# Shaping a nanobody against a DUF1476 protein

How can a binder grip a helical surface where greasy side chains sit among acidic and basic ones? It must cover the nonpolar patches without crowding them or leaving nearby charges buried and unpaired. The target posing this problem is a DUF1476 domain-containing protein from Phycisphaerae, and the binder is a 125-residue nanobody. All structures and binding outcomes here are computed, not measured.

Target sequence: MSGFSKREDAFENKFAFDAEKRFKVEARRNKLLAQWFGDRAKMSADQIAQYAAELIQHDLKKPGDDDVLKKLAADLKARGVTVSETEVRAEMSRCVQIASEQTANEG

Starting nanobody: EVQLQASGGGFVQPGGSLRLSCAASGYTLSDYSIGWFRQAPGKEREFVSAIFNDGDDTTYYADSVKGRFTISRDNSKNTVYLQMNSLRAEDTATYYCAPLGLVMAARRTGNDNYWGQGTQVTVSS

Residues are numbered sequentially along each chain, not by an antibody scheme. Every change is in the nanobody. Each variant is built on and compared with the template, the best design so far.

## 1. S33F and R108T

Q: Ser33 in CDR1 hydrogen-bonds to target Glu20 and touches Phe23. Arg108 in CDR3 forms a salt bridge with target Glu26, close to the like-charged Arg22. What do S33F and R108T do together?

A: The variant is predicted to bind far worse and is dropped. Phe33 reaches target Phe23, Lys24 and Ala27 but keeps only the backbone hydrogen bond to Glu20, while Thr108 merely grazes Pro63. Either lost polar interaction could contribute.

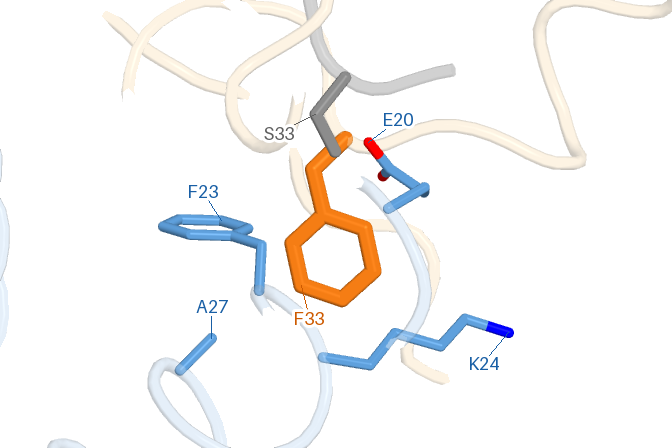
S33F beside target Glu20, Phe23, Lys24 and Ala27, with the old side chain gray, the new one orange and target residues blue. Here and below, any dashes link polar atoms that lie close in one sampled model; some don't hold up in repeat predictions, and the text doesn't count them.

## 2. G55P

Q: Gly55 in CDR2 has no steady contact with the target. How does G55P fare?

A: The change is predicted to be neutral, so the template stays. Pro55 makes no steady contact either, and any stiffening of the loop brings no evident gain.

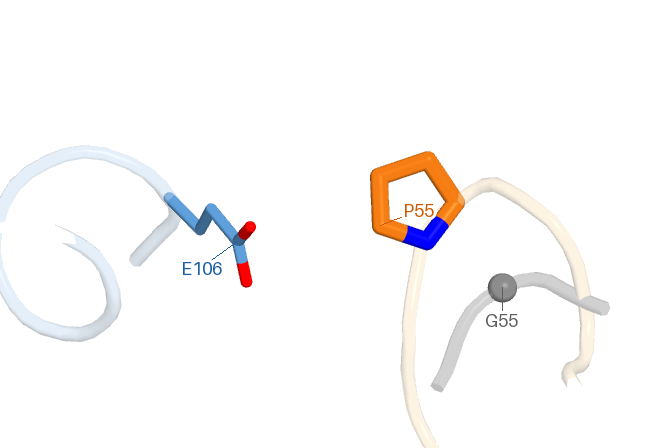
G55P, shown with target Glu106.

## 3. F52L and M104K

Q: Phe52 in CDR2 rests against target Phe23 and Ile56. Met104 in CDR3 touches target Phe23, Asp59, Leu60 and Pro63. What follows from F52L with M104K?

A: Predicted binding is about the same, and neither change is kept. Leu52 retains only target Phe23. Lys104 trades nonpolar contacts for salt bridges with target Glu26 and Asp59, but approaches the positive Arg29. Gains and losses may cancel.

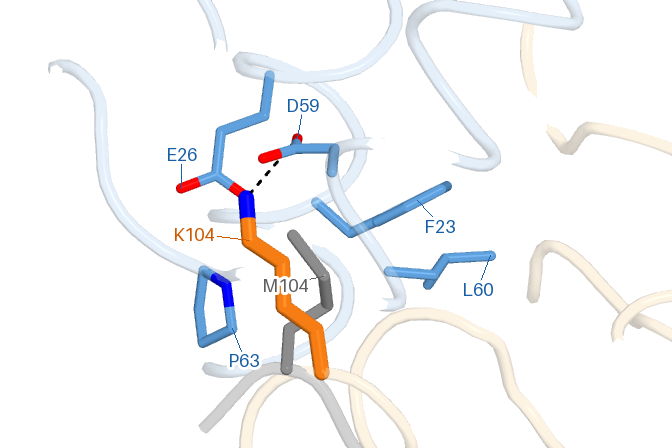
M104K among target Phe23, Glu26, Asp59, Leu60 and Pro63.

## 4. Y32G and D54G

Q: Tyr32 in CDR1 covers target Ala16, Phe17 and Glu20, and Asp54 in CDR2 pairs with target Lys31. What happens with Y32G and D54G?

A: This pair is predicted to bind worse and is set aside. Gly32 only brushes target Glu20, the salt bridge disappears, and the nanobody's Ser33 loses a hydrogen bond to Glu20. Lost contacts or looser loops could each be responsible.

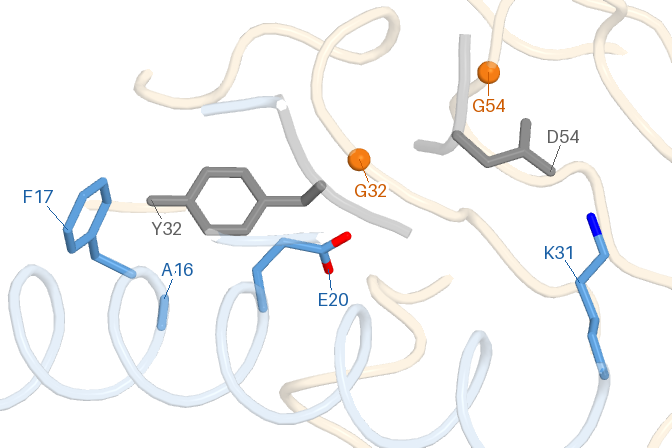
Y32G and D54G with target Ala16, Phe17, Glu20 and Lys31.

## 5. D31E and N53Q

Q: Asp31 in CDR1 grazes target Glu20, and Asn53 in CDR2 grazes target Glu20 and Lys24. What is the effect of D31E and N53Q, each one carbon longer?

A: They are predicted to make little difference, and the template stands. Glu31 remains marginal, while Gln53 hydrogen-bonds to target Lys24. Such a bond may gain little over bonding to water.

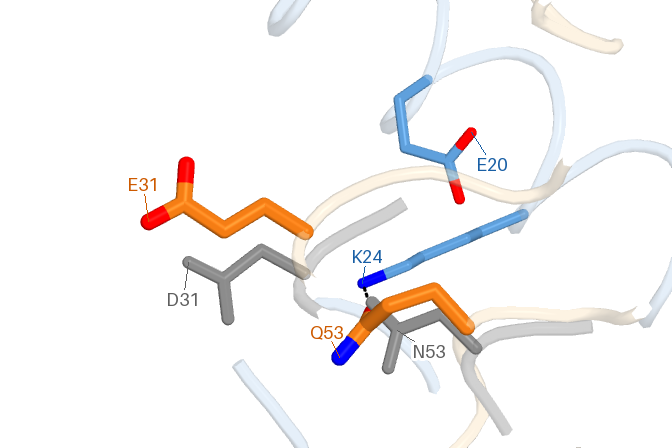
N53Q and D31E near target Glu20 and Lys24.

## 6. F52L

Q: Phe52 lies against target Phe23 and Ile56. What does F52L do alone?

A: It is predicted to bind better and becomes the template. Leu52 touches only target Phe23, but other nanobody residues gain contacts: Phe37 with target Leu60, Tyr60 with Ala52, and Thr58 through a hydrogen bond to Lys31. The smaller side chain may let the surfaces settle together. By comparison, M104K seems to have offset this benefit in variant 3.

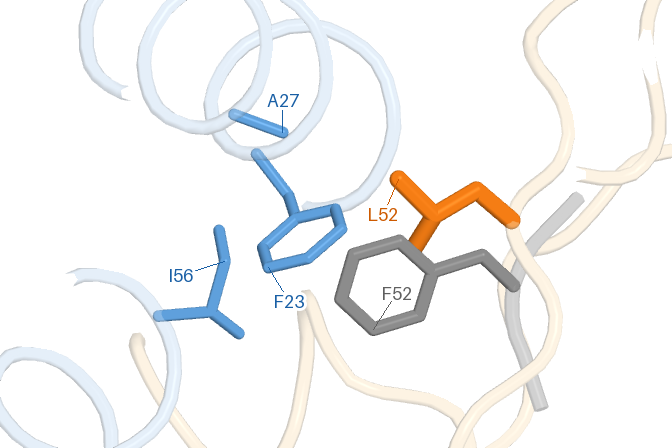
F52L beside target Phe23, Ala27 and Ile56.

## 7. M104R and A106G

Q: Met104 touches target Phe23, Asp59, Leu60 and Pro63, while Ala106, also in CDR3, has no steady partner. How do M104R and A106G fare?

A: The pair is predicted to be neutral and is not adopted. Arg104 forms a salt bridge with target Glu26 and hydrogen-bonds to the backbone of Asp59 and Lys62. Gly106 makes no steady contact, and the nanobody's Arg107 leaves target Pro63. Lost packing or added flexibility may balance the new bonds.

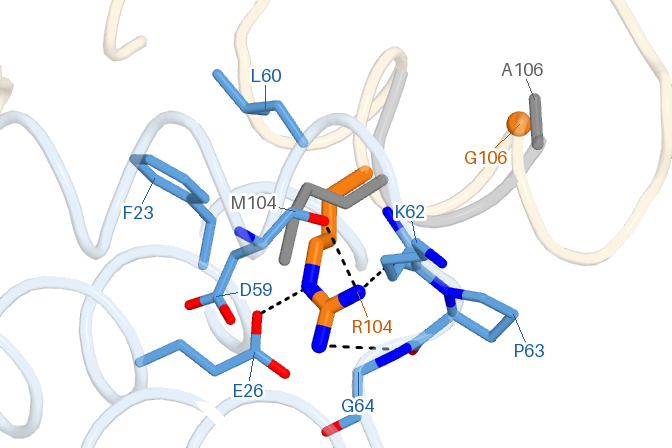
M104R and A106G with target Phe23, Glu26, Asp59, Leu60, Lys62, Pro63 and Gly64.

## 8. Y32F and S33R

Q: Tyr32 covers target Ala16, Phe17 and Glu20, and Ser33 bonds to target Glu20 beside Phe23. What comes of Y32F with S33R?

A: Far worse binding is predicted, and the variant is discarded. It cannot be placed reliably on the target, so its contacts are unknown. Arginine could in principle pair with glutamate, but may be too long for serine's space. The effect of removing the tyrosine hydroxyl cannot be separated out.

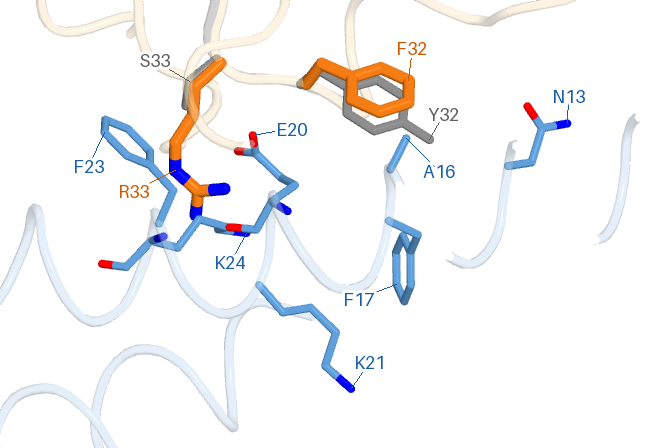
S33R and Y32F overlaid on the template's pose, with target Asn13, Ala16, Phe17, Glu20, Lys21, Phe23 and Lys24.

## 9. L52I and Y114E

Q: Leu52 contacts target Phe23, and Tyr114 in CDR3 now only skims target Phe15. What do L52I and Y114E bring?

A: Together they are predicted to be beneficial, and both enter the template. Ile52 still meets target Phe23, and Glu114 has no steady partner. The contacts do not explain the gain, and neither change can be credited alone.

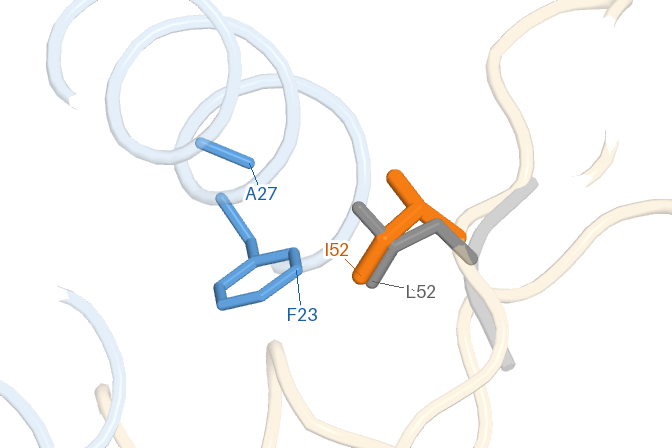
L52I next to target Phe23 and Ala27.

## 10. G55P and M104R

Q: Gly55 lacks a steady contact, and Met104 lies against target Phe23, Asp59, Leu60 and Pro63. What happens when G55P and M104R are combined?

A: This variant is predicted to bind better and takes over as the template. Pro55 touches target Glu106. Arg104 keeps contact with target Phe23 and pairs with Glu26, while the nanobody's Arg108 moves away from target Arg22. Better charge matching may help. Both changes appeared earlier in neutral variants, so the benefit may depend on their combination or the surrounding sequence.

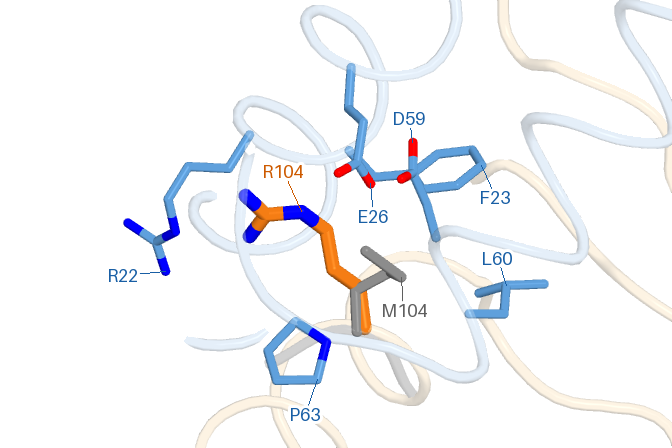
M104R among target Arg22, Phe23, Glu26, Asp59, Leu60 and Pro63.

## 11. I52L and R104L

Q: Ile52 and Arg104 both touch target Phe23, and Arg104 also pairs with target Glu26. What is the result of I52L with R104L?

A: The changes are predicted to be deleterious, so the template is retained. Leu52 keeps target Phe23, and Leu104 contacts Phe23, Asp59 and Leu60. However, the salt bridge is gone and the nanobody's Arg108 again sits near target Arg22. Poorer charge matching is a plausible cause, though position 52 may contribute.

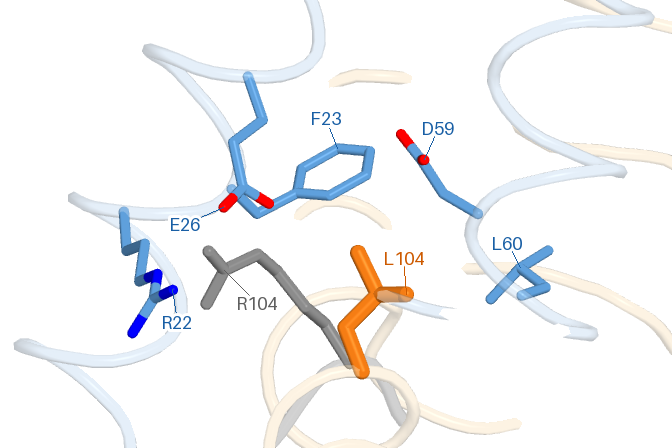
R104L with target Arg22, Phe23, Glu26, Asp59 and Leu60.

## 12. Y32L

Q: Tyr32 now rests on target Ala16 and Glu20. How does Y32L compare?

A: Binding is predicted to be essentially unchanged, and the template keeps its tyrosine. Leu32 still touches target Glu20, while the nanobody's Tyr27 picks up Ala16. An aromatic ring appears dispensable here.

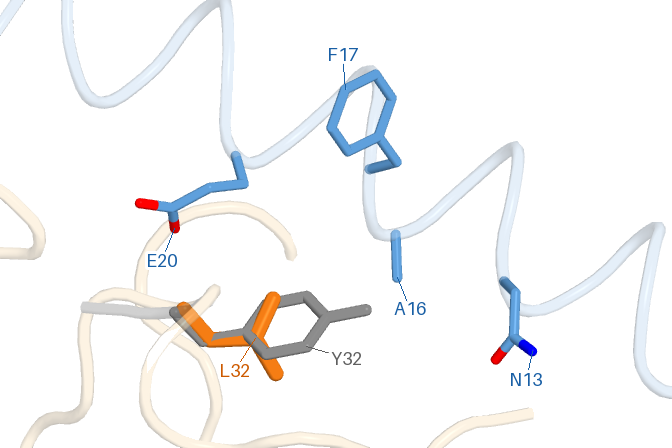
Y32L near target Asn13, Ala16, Phe17 and Glu20.

## 13. Y32H and S33Y

Q: Tyr32 contacts target Ala16 and Glu20, and Ser33 hydrogen-bonds to target Glu20 beside Phe23. What do Y32H and S33Y do?

A: The variant is predicted to bind far worse and is not kept. His32 makes only glancing contacts. Tyr33 reaches target Phe23, Lys24 and Ala27 but loses both bonds to Glu20, and the nanobody's Ile52 leaves Phe23. New polar contacts elsewhere evidently do not compensate. Bulk at position 33 is the likely problem, echoing variants 1 and 8, although each carries a second change.

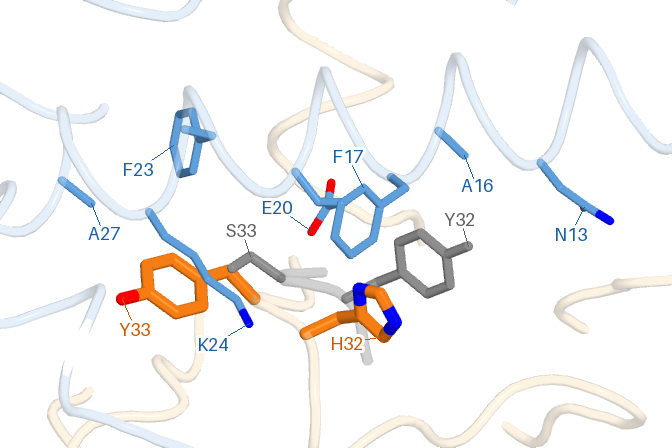
S33Y and Y32H with target Asn13, Ala16, Phe17, Glu20, Phe23, Lys24 and Ala27.

## 14. Y32I and L100W

Q: Tyr32 lies on target Ala16 and Glu20, while Leu100 in CDR3 spans target Phe23 and Leu60. How do Y32I and L100W fare?

A: The pair is predicted to be strongly deleterious, leaving the template in place. Ile32 keeps target Glu20, and Trp100 adds Ile56 to its contacts. The nanobody's Val103 and Arg107 both lose target Leu60, however, and its Tyr61 loses a backbone bond to Gln50. The large ring may push the surfaces apart.

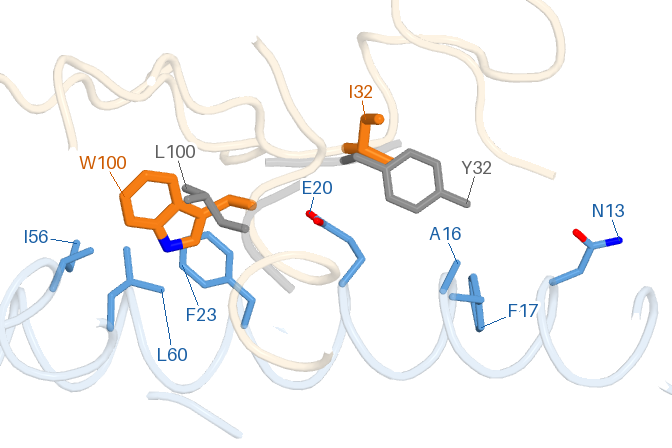
L100W and Y32I with target Asn13, Ala16, Phe17, Glu20, Phe23, Ile56 and Leu60.

## 15. L100W

Q: Leu100 bridges target Phe23 and Leu60. What does L100W do with Tyr32 left in place?

A: It is predicted to bind far worse and is also dropped. Trp100 again touches target Phe23, Ile56 and Leu60, and the nanobody's Val103 again loses Leu60. Its Arg104 gains a salt bridge with target Asp59, but Arg108 nears target Arg22. Tryptophan alone suffices for a large predicted loss, probably by overfilling a space that suits leucine.

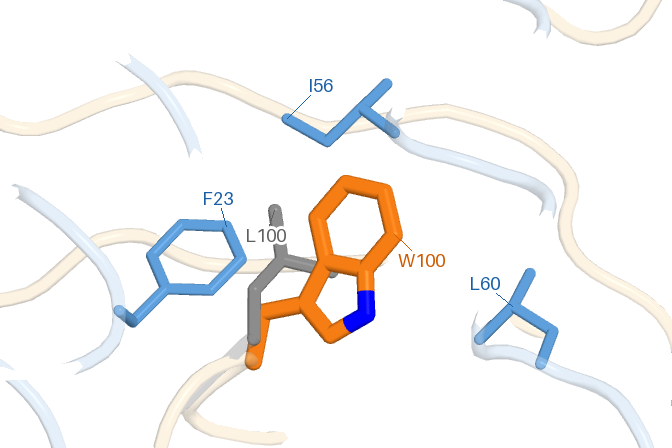
L100W against target Phe23, Ile56 and Leu60.

## 16. D56N

Q: Asp56 in CDR2 lightly touches target Lys31. What follows when D56N removes its charge?

A: The prediction is neutral, and the template is unchanged. Asn56 has no steady contact, and the nanobody's Thr58 loses its hydrogen bond to target Lys31. These interactions appear to contribute little.

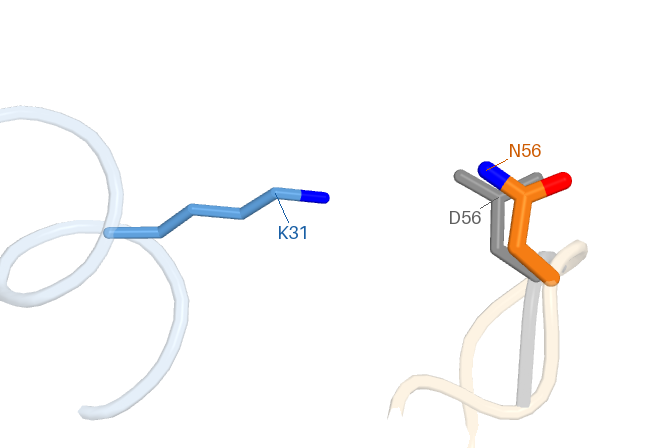
D56N near target Lys31.

## The resulting design

The best design is variant 10, which differs from the start by F52I, G55P, M104R and Y114E. It is predicted to bind far better than the starting nanobody, with a confidently modelled interface.

Final nanobody: EVQLQASGGGFVQPGGSLRLSCAASGYTLSDYSIGWFRQAPGKEREFVSAIINDPDDTTYYADSVKGRFTISRDNSKNTVYLQMNSLRAEDTATYYCAPLGLVRAARRTGNDNEWGQGTQVTVSS

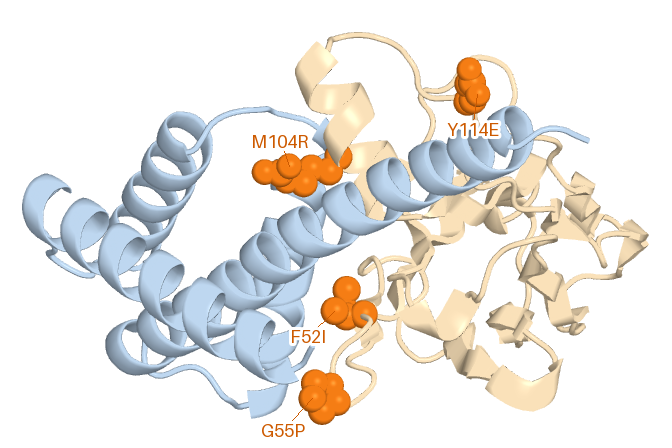
The final complex, with the target pale blue, the nanobody pale orange and side chains that differ from the start as orange spheres.

## What this target wants

The predictions favor moderately sized nonpolar side chains around target Phe23 and Leu60. Leucine suits nanobody position 100, and leucine or isoleucine suits position 52. The framework helps too, with Phe37 and Phe47 meeting target Leu60 and Tyr60 covering target Ala52, Ala53 and Ile56.

Beside this patch, the predictions favor a small hydrogen-bonding residue, serine, at position 33, facing target Glu20. Arginine at 104 can both touch target Phe23 and pair with Glu26, although its advantage appears only in the design that also carries Pro55. Position 32 accepts tyrosine or leucine, and conservative changes at 31, 53 and 56 matter little.

The things to avoid are tryptophan at 100, large side chains at 33 and, less certainly, glycine at both 32 and 54. A side chain that touches more of this target is not necessarily predicted to bind better, particularly when its neighbors lose their own contacts.